# A nanobody against the ribonuclease P protein

The starting design was a nanobody whose CDR loops and framework lay across a largely helical face of the ribonuclease P protein component from Acidobacteriota. All structures and binding effects described here were predicted by computation, and none was measured. Residues are numbered sequentially along each chain, without an antibody numbering scheme.

Target sequence: MPKSISLRKSQEFRTVYEKGKRLDGHFITVFVSPNHLDCHRLGITASRKVSLRAVDRNRLKRLIRETFRLSEIVVSSTEKRYDWVINVKRSLLKVKLADSLKDFQRLISCLAIEEESKTYQAGQEKP

Starting nanobody: QVQLVESGGGLVQAGGSLRLSCVVSGSISSDYDSGWYRQAPGKQRELVAAILFGGTINYVDSVKGRFTISKDNAKKTVYLQMNSLKPEDTADYFCNLLEIGDDVREVWGQGTQVTVSS

The two are predicted to dock like this:
């Protein structure tokens, strides 16, 4: 399966937060903005408000990376390529991969439905 | 131990139809994602269609309107109905299943060949 590239720069995160669509889950909040690249990119935020311990924050980031990788079946089905920013919530500390995965997949399913609706309704766009 | 067995591939003329089946053997969680992938000679494996555990269905743009993914939970079978086949649909087709139980487990089938002649 194709692998996603990481977002690294603060400006890239800011662009997604400012212009992206927000999808709010039980354990994560997902911000997603179309990009003009040939691949999806992922950034993850685990703030000190979630945990003061760096080991916890790093564990949560690894959990989200695995969640995103295992969701490639859904992410790859989108017509557009996106920059994704995932903010972890404190509730993620107490759950495992399956819970994170289900939460993410429910959220991106909503995005896929909305993307299809916008494309159909905007069928008058110039070539 | 979970195994996936695909069937239904074959040779078909352009414009024709085929129905692929993927039978799931073994014990699986009721929560799973399922999908079909394909790999043409010399190319990387690519997603074709998927059903998420919540029931949402996704397709790659090149097959939308022509292919339909479905499943029958009682028969533990995932289907891909392929209509209006084109030579560029020629590939090995692979079933994929992501079991989302206490542990998360990914399973692949062995594949079934589809050849669409012009």

The binder's framework residues Y37 and L47, with A50, L52 and N58 of CDR2, covered the target's I73 to S77. CDR3 set L98 against target L70, and I100 and V104 against the stretch from target L97 to K102. In CDR1, D31 formed a salt bridge with target K102, which F53 of CDR2 also touched, and D33 hydrogen-bonded to target Q105.

Each edit below changed the binder, and each design was compared with its parent sequence, the best found up to that point.

## CDR3 and its neighbouring loops

The first design, I100L with E106Q in CDR3, was predicted to be a stronger binder than the parent sequence. L100 kept isoleucine's contacts with target L101 and K102 but gave up A98. Q106 grazed target L70, whereas the glutamate had had no steady partner. Removing a charge beside a hydrophobic residue may have helped, but the edits could not be credited separately. Both were carried forward.

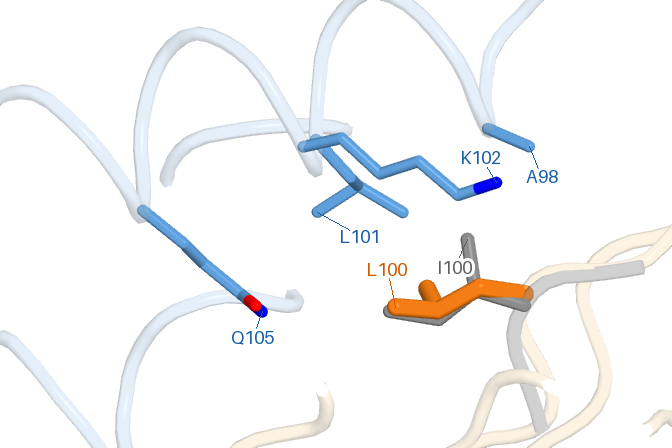
I100L beside target A98, L101, K102 and Q105, with the old side chain gray, the new one orange and the target's residues blue. Throughout, dashed lines are the polar contacts of just the one model drawn; the description keeps to bonds found in a majority of the models.

Q106A was computed to be a strongly affinity-reducing change. Alanine lost the light touch on target L70, and the binder shifted. So slight a contact hardly explained the size of the loss, and glutamine may also have supported the shape of CDR3. The parent kept Q106.

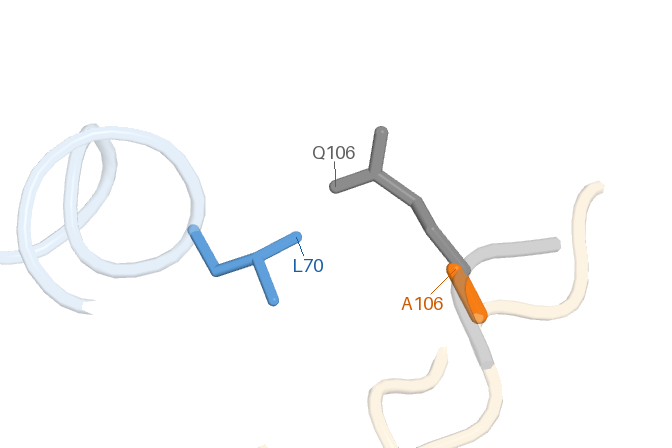
Q106A with target L70.

For N58Y in CDR2 with V104E in CDR3, the predicted call was sharply reduced binding. No reliable pose emerged. N58 had hydrogen-bonded to target S77, and V104 had rested against L97, A98 and L101. Burying a carboxylate in that nonpolar patch would be costly, though the bulky tyrosine could also have interfered. Neither edit was kept.

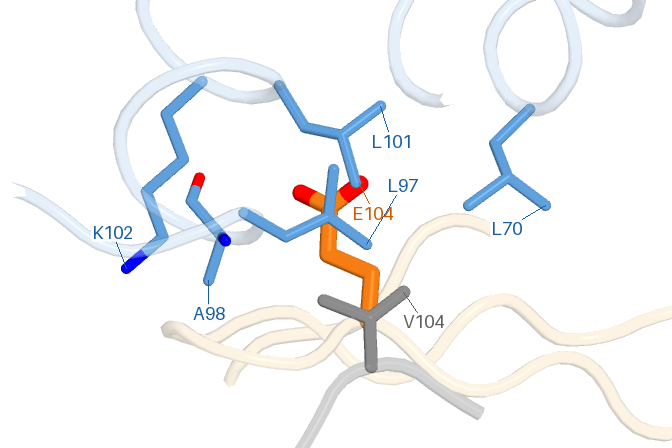
V104E laid onto the earlier design's pose, near target L70, L97, A98, L101 and K102.

The D31W variant, in CDR1, was expected to lose affinity. Tryptophan still lay against target K102 but could not form the salt bridge. A larger surface apparently did not make up for the lost charge pair, and D31 stayed.

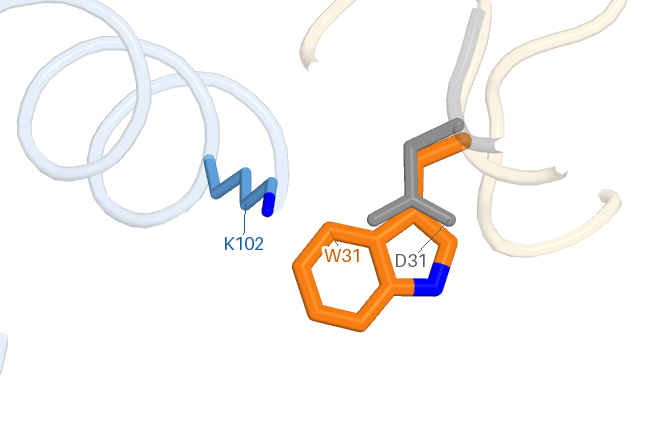
D31W with target K102.

With L98A in CDR3, predicted affinity worsened greatly. Leucine had packed against target L70, and the alanine variant could not be placed with confidence. As a lone edit, this showed that the position mattered, probably because a methyl group left a gap in the hydrophobic interface. L98 was retained.

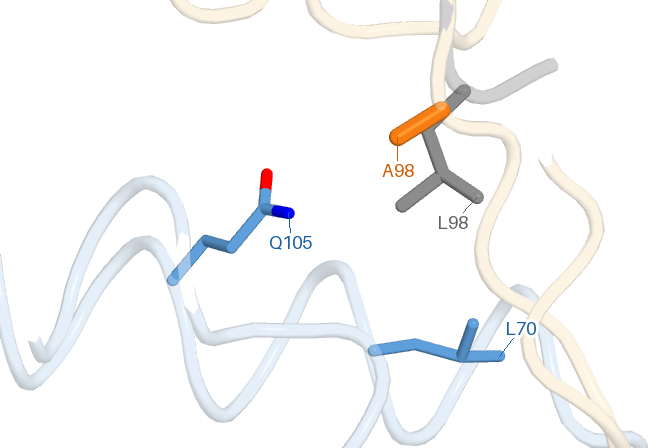
L98A laid onto the earlier design's pose, near target L70 and Q105.

## CDR2, CDR1 and the surface around target I73 and V74

With L52V in CDR2, the binder was predicted to rank far below the parent sequence. L52 had leaned on target V74, and no dependable pose was found with valine. The side chain remained hydrophobic but was a carbon shorter and branched closer to the backbone, so it may have fitted poorly. It was discarded.

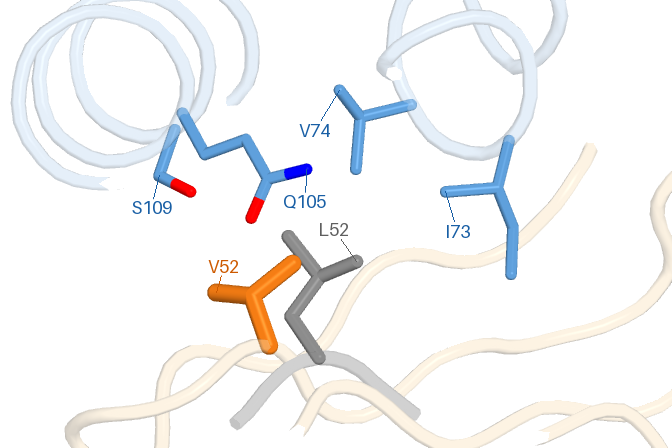
L52V near target I73, V74, Q105 and S109.

L52G was modelled as a weaker binder than the parent sequence. The V74 contact vanished, and the nanobody adopted another pose, in which G52 just brushed target S10. Glycine cost less than valine had, so side-chain length alone did not explain the results, and the changed pose complicated the comparison. The parent kept L52.

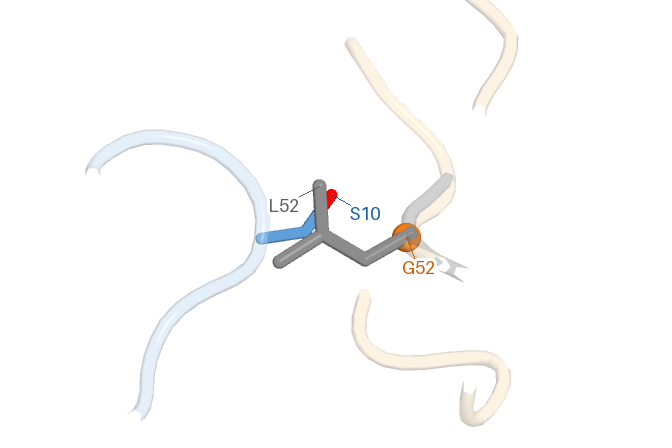
L52G near target S10, with the old binder laid onto the new pose.

D33N with S34M, both in CDR1, was computed to be roughly affinity-neutral. N33 preserved the hydrogen bond to target Q105, suggesting that this bond needed no charge. M34, like serine, only skimmed target I73, while binder N58 lost its hydrogen bond to S77. With no clear gain, the parent was unchanged.

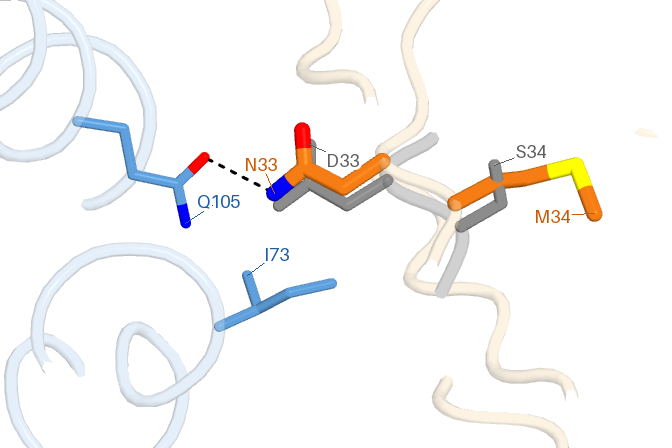
D33N and S34M with target I73 and Q105.

For S34K in CDR1 with L98F in CDR3, the prediction was much reduced binding. The complex had no trustworthy pose. Lysine could have brought a charge close to target I73, and phenylalanine could have crowded target L70, where leucine had fitted. Either might have been responsible, and both were dropped.

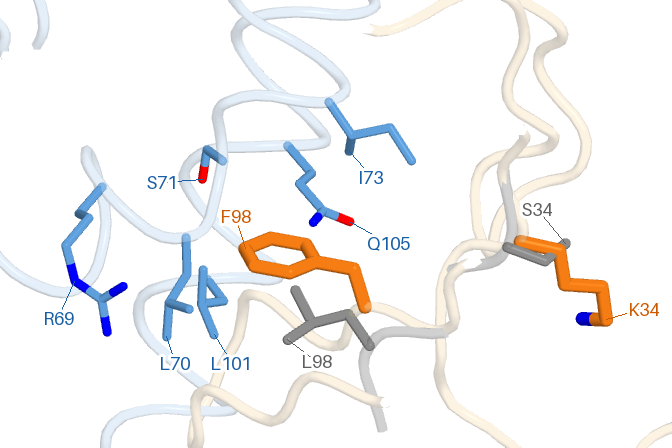
L98F and S34K laid onto the earlier design's pose, near target R69, L70, S71, I73, L101 and Q105.

The design with L52I and N58L in CDR2 was expected to gain affinity. I52 maintained the packing against target V74. L58 gave up asparagine's hydrogen bond to S77 but stayed against that residue and also reached V74. Broader hydrophobic cover of V74 plausibly outweighed the lost bond, although neither edit was tested alone. Both entered the parent sequence.

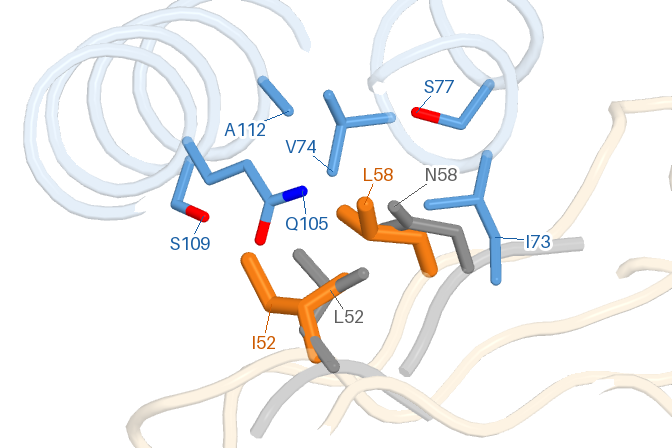
N58L and L52I among target I73, V74, S77, Q105, S109 and A112.

## CDR3 at target L70, with CDR2 alongside

With F53T in CDR2 and L98W in CDR3, predicted affinity fell steeply. No convincing pose remained. Threonine removed the ring that had lain against target K102, while tryptophan put a much larger group where leucine had met L70. Lost packing and crowding were both possible causes, and the pair was set aside.

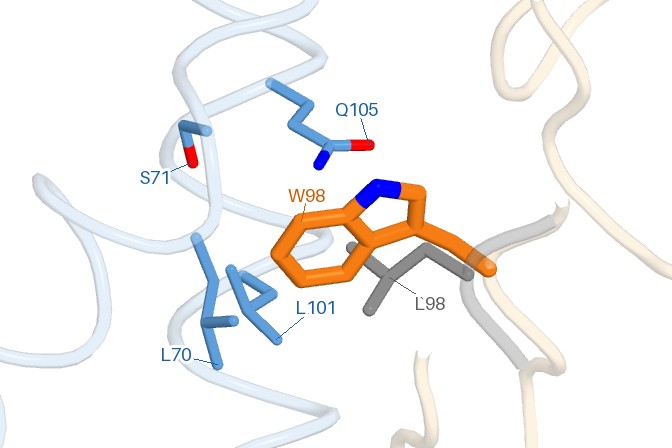
L98W laid onto the earlier design's pose, near target L70, S71, L101 and Q105.

Y59Q in CDR2 with L98D in CDR3 gave a binder predicted to rank far beneath the parent sequence. In a different pose, Q59 lost tyrosine's faint contact with target S77, and D98 left L70 to sit loosely by target R48 and K49. Aspartate presumably suited those basic residues better than a leucine, though its share of the loss was not isolated. Neither edit was adopted.

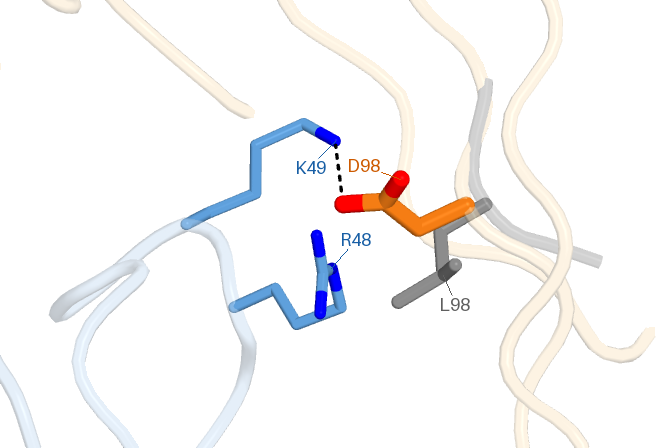
L98D near target R48 and K49, with the old binder laid onto the new pose.

## The loops facing target V74, K102 and Q105

The variant with D33E in CDR1 and I52L in CDR2 was predicted to bind more weakly than the parent sequence. E33 held the hydrogen bond to target Q105 but lacked the packing on I73 that D33 made in this parent. L52 touched target V74 and S109, and binder W108 gained a contact with I73. However, the binder's D31, L47 and A50 lost their packing on target K102, S76 and I73, respectively. The longer glutamate may have unsettled the fit, but the return to leucine could also have contributed. The parent stood.

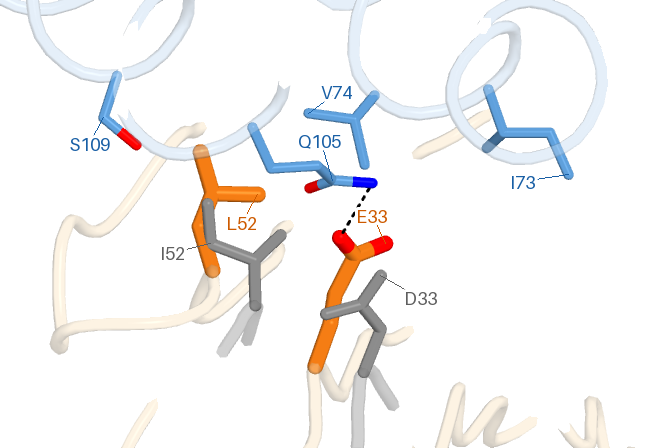
I52L and D33E with target I73, V74, Q105 and S109.

D31T in CDR1 with G101K in CDR3 was modelled as an affinity-reducing change. Threonine lost the salt bridge and scarcely reached target K102. Binder K101, like glycine, made only marginal contact with target A98. The result agreed with D31W in pointing to the charge pair, although adding lysine near a basic surface might have hurt too. Both edits were dropped.

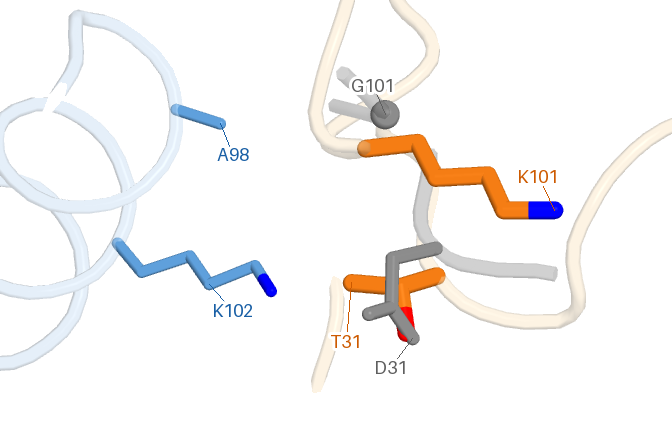
D31T and G101K with target A98 and K102.

For D33E in CDR1 with L58I in CDR2, the computed call was reduced binding. E33 again bonded to target Q105 without packing on I73. I58 only grazed target V74, S77 and A112, where leucine had sat firmly on the first two. Binder L47 and A50 again lost target S76 and I73, which suggested that the shared D33E edit disturbed that region. The parent was retained.

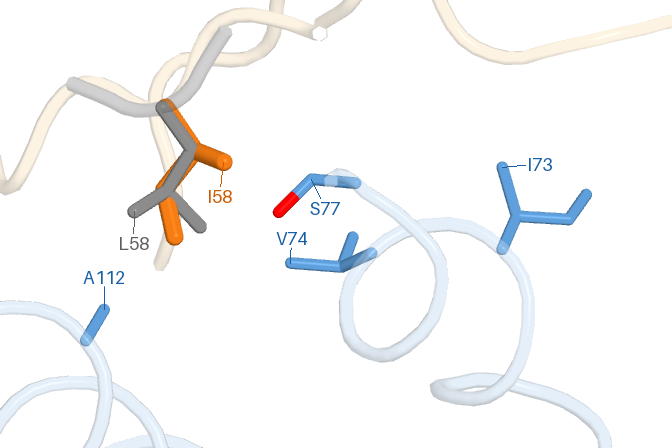
L58I near target I73, V74, S77 and A112.

The variant with I52N in CDR2 and D102P in CDR3 was expected to lose a great deal of affinity. Its pose could not be established. Asparagine placed a polar amide where isoleucine had covered target V74. Binder D102 had only brushed target K96, but proline could have distorted the loop. The causes were inseparable, and neither edit was kept.

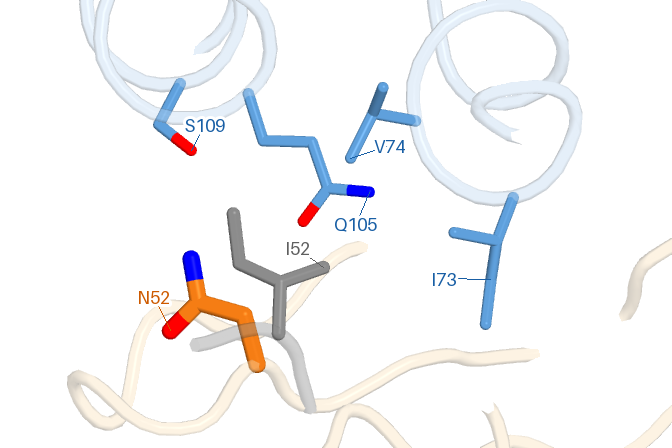
I52N laid onto the earlier design's pose, near target I73, V74, Q105 and S109.

With D33N in CDR1 and L58V in CDR2, predicted affinity worsened. N33 kept the bond to target Q105 but lost the packing on I73, and V58 touched S77 without reaching V74. Since D33N had been tolerated in an earlier pair, the shorter valine was the likelier cause, though this was unproven. The parent kept D33 and L58.

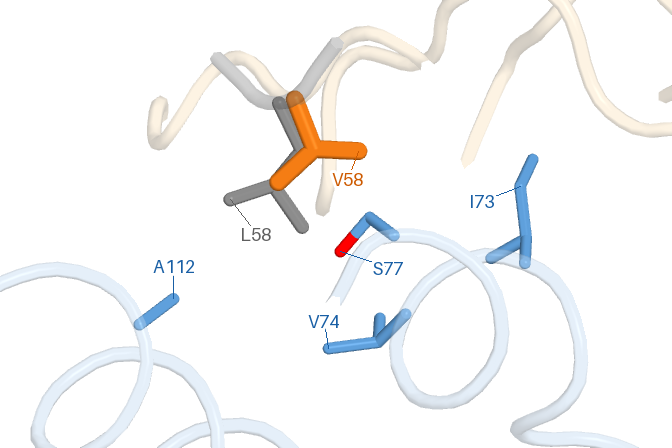
L58V near target I73, V74, S77 and A112.

With G54D in CDR2, the binder was predicted to rank above the parent sequence. Glycine had made no steady contact, whereas aspartate lightly touched target R106, and binder L58 gained packing on target S109. Attraction to the arginine may have helped seat the loop, although no salt bridge was seen. The edit was carried forward.

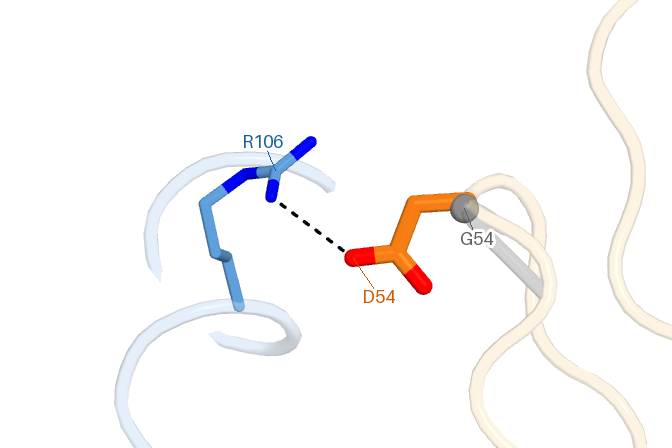
G54D with target R106.

## The interface as a whole

The best design carried L52I, G54D, N58L, I100L and E106Q. It was predicted to bind far better than the starting nanobody, with a confidently modelled interface.

Final sequence: QVQLVESGGGLVQAGGSLRLSCVVSGSISSDYDSGWYRQAPGKQRELVAAIIFDGTILYVDSVKGRFTISKDNAKKTVYLQMNSLKPEDTADYFCNLLELGDDVRQVWGQGTQVTVSS

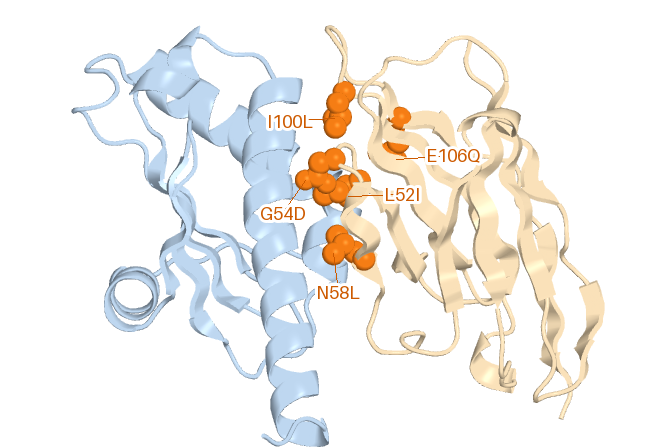
The whole final complex, with the target pale blue, the binder pale orange and the side chains that differ from the start as orange spheres.

The predictions favored well-fitted aliphatic side chains over the target's hydrophobic helical surface. In the binder, that meant leucine at 98 against target L70, and isoleucine at 52 with leucine at 58 over target V74. The binder's L100 and V104 covered the patch around target L101, and its L47 and A50 covered target I73.

Around this core, the predictions favored aspartate at binder position 31 for target K102, and at 54 near target R106. They also favored a short hydrogen-bonding residue at 33 for target Q105, and glutamine over alanine at 106. Binder F53 remained against target K102, though it was never tested alone.

The clearest things to avoid were shrinking the binder's L98, putting valine or glycine at 52, trimming Q106 and giving up the D31 salt bridge. Aromatic or charged residues at 98, glutamate at 33 or 104, asparagine at 52, and valine, isoleucine or tyrosine at 58 also appeared in designs predicted to be weaker, but only alongside other edits, so those cautions were less certain.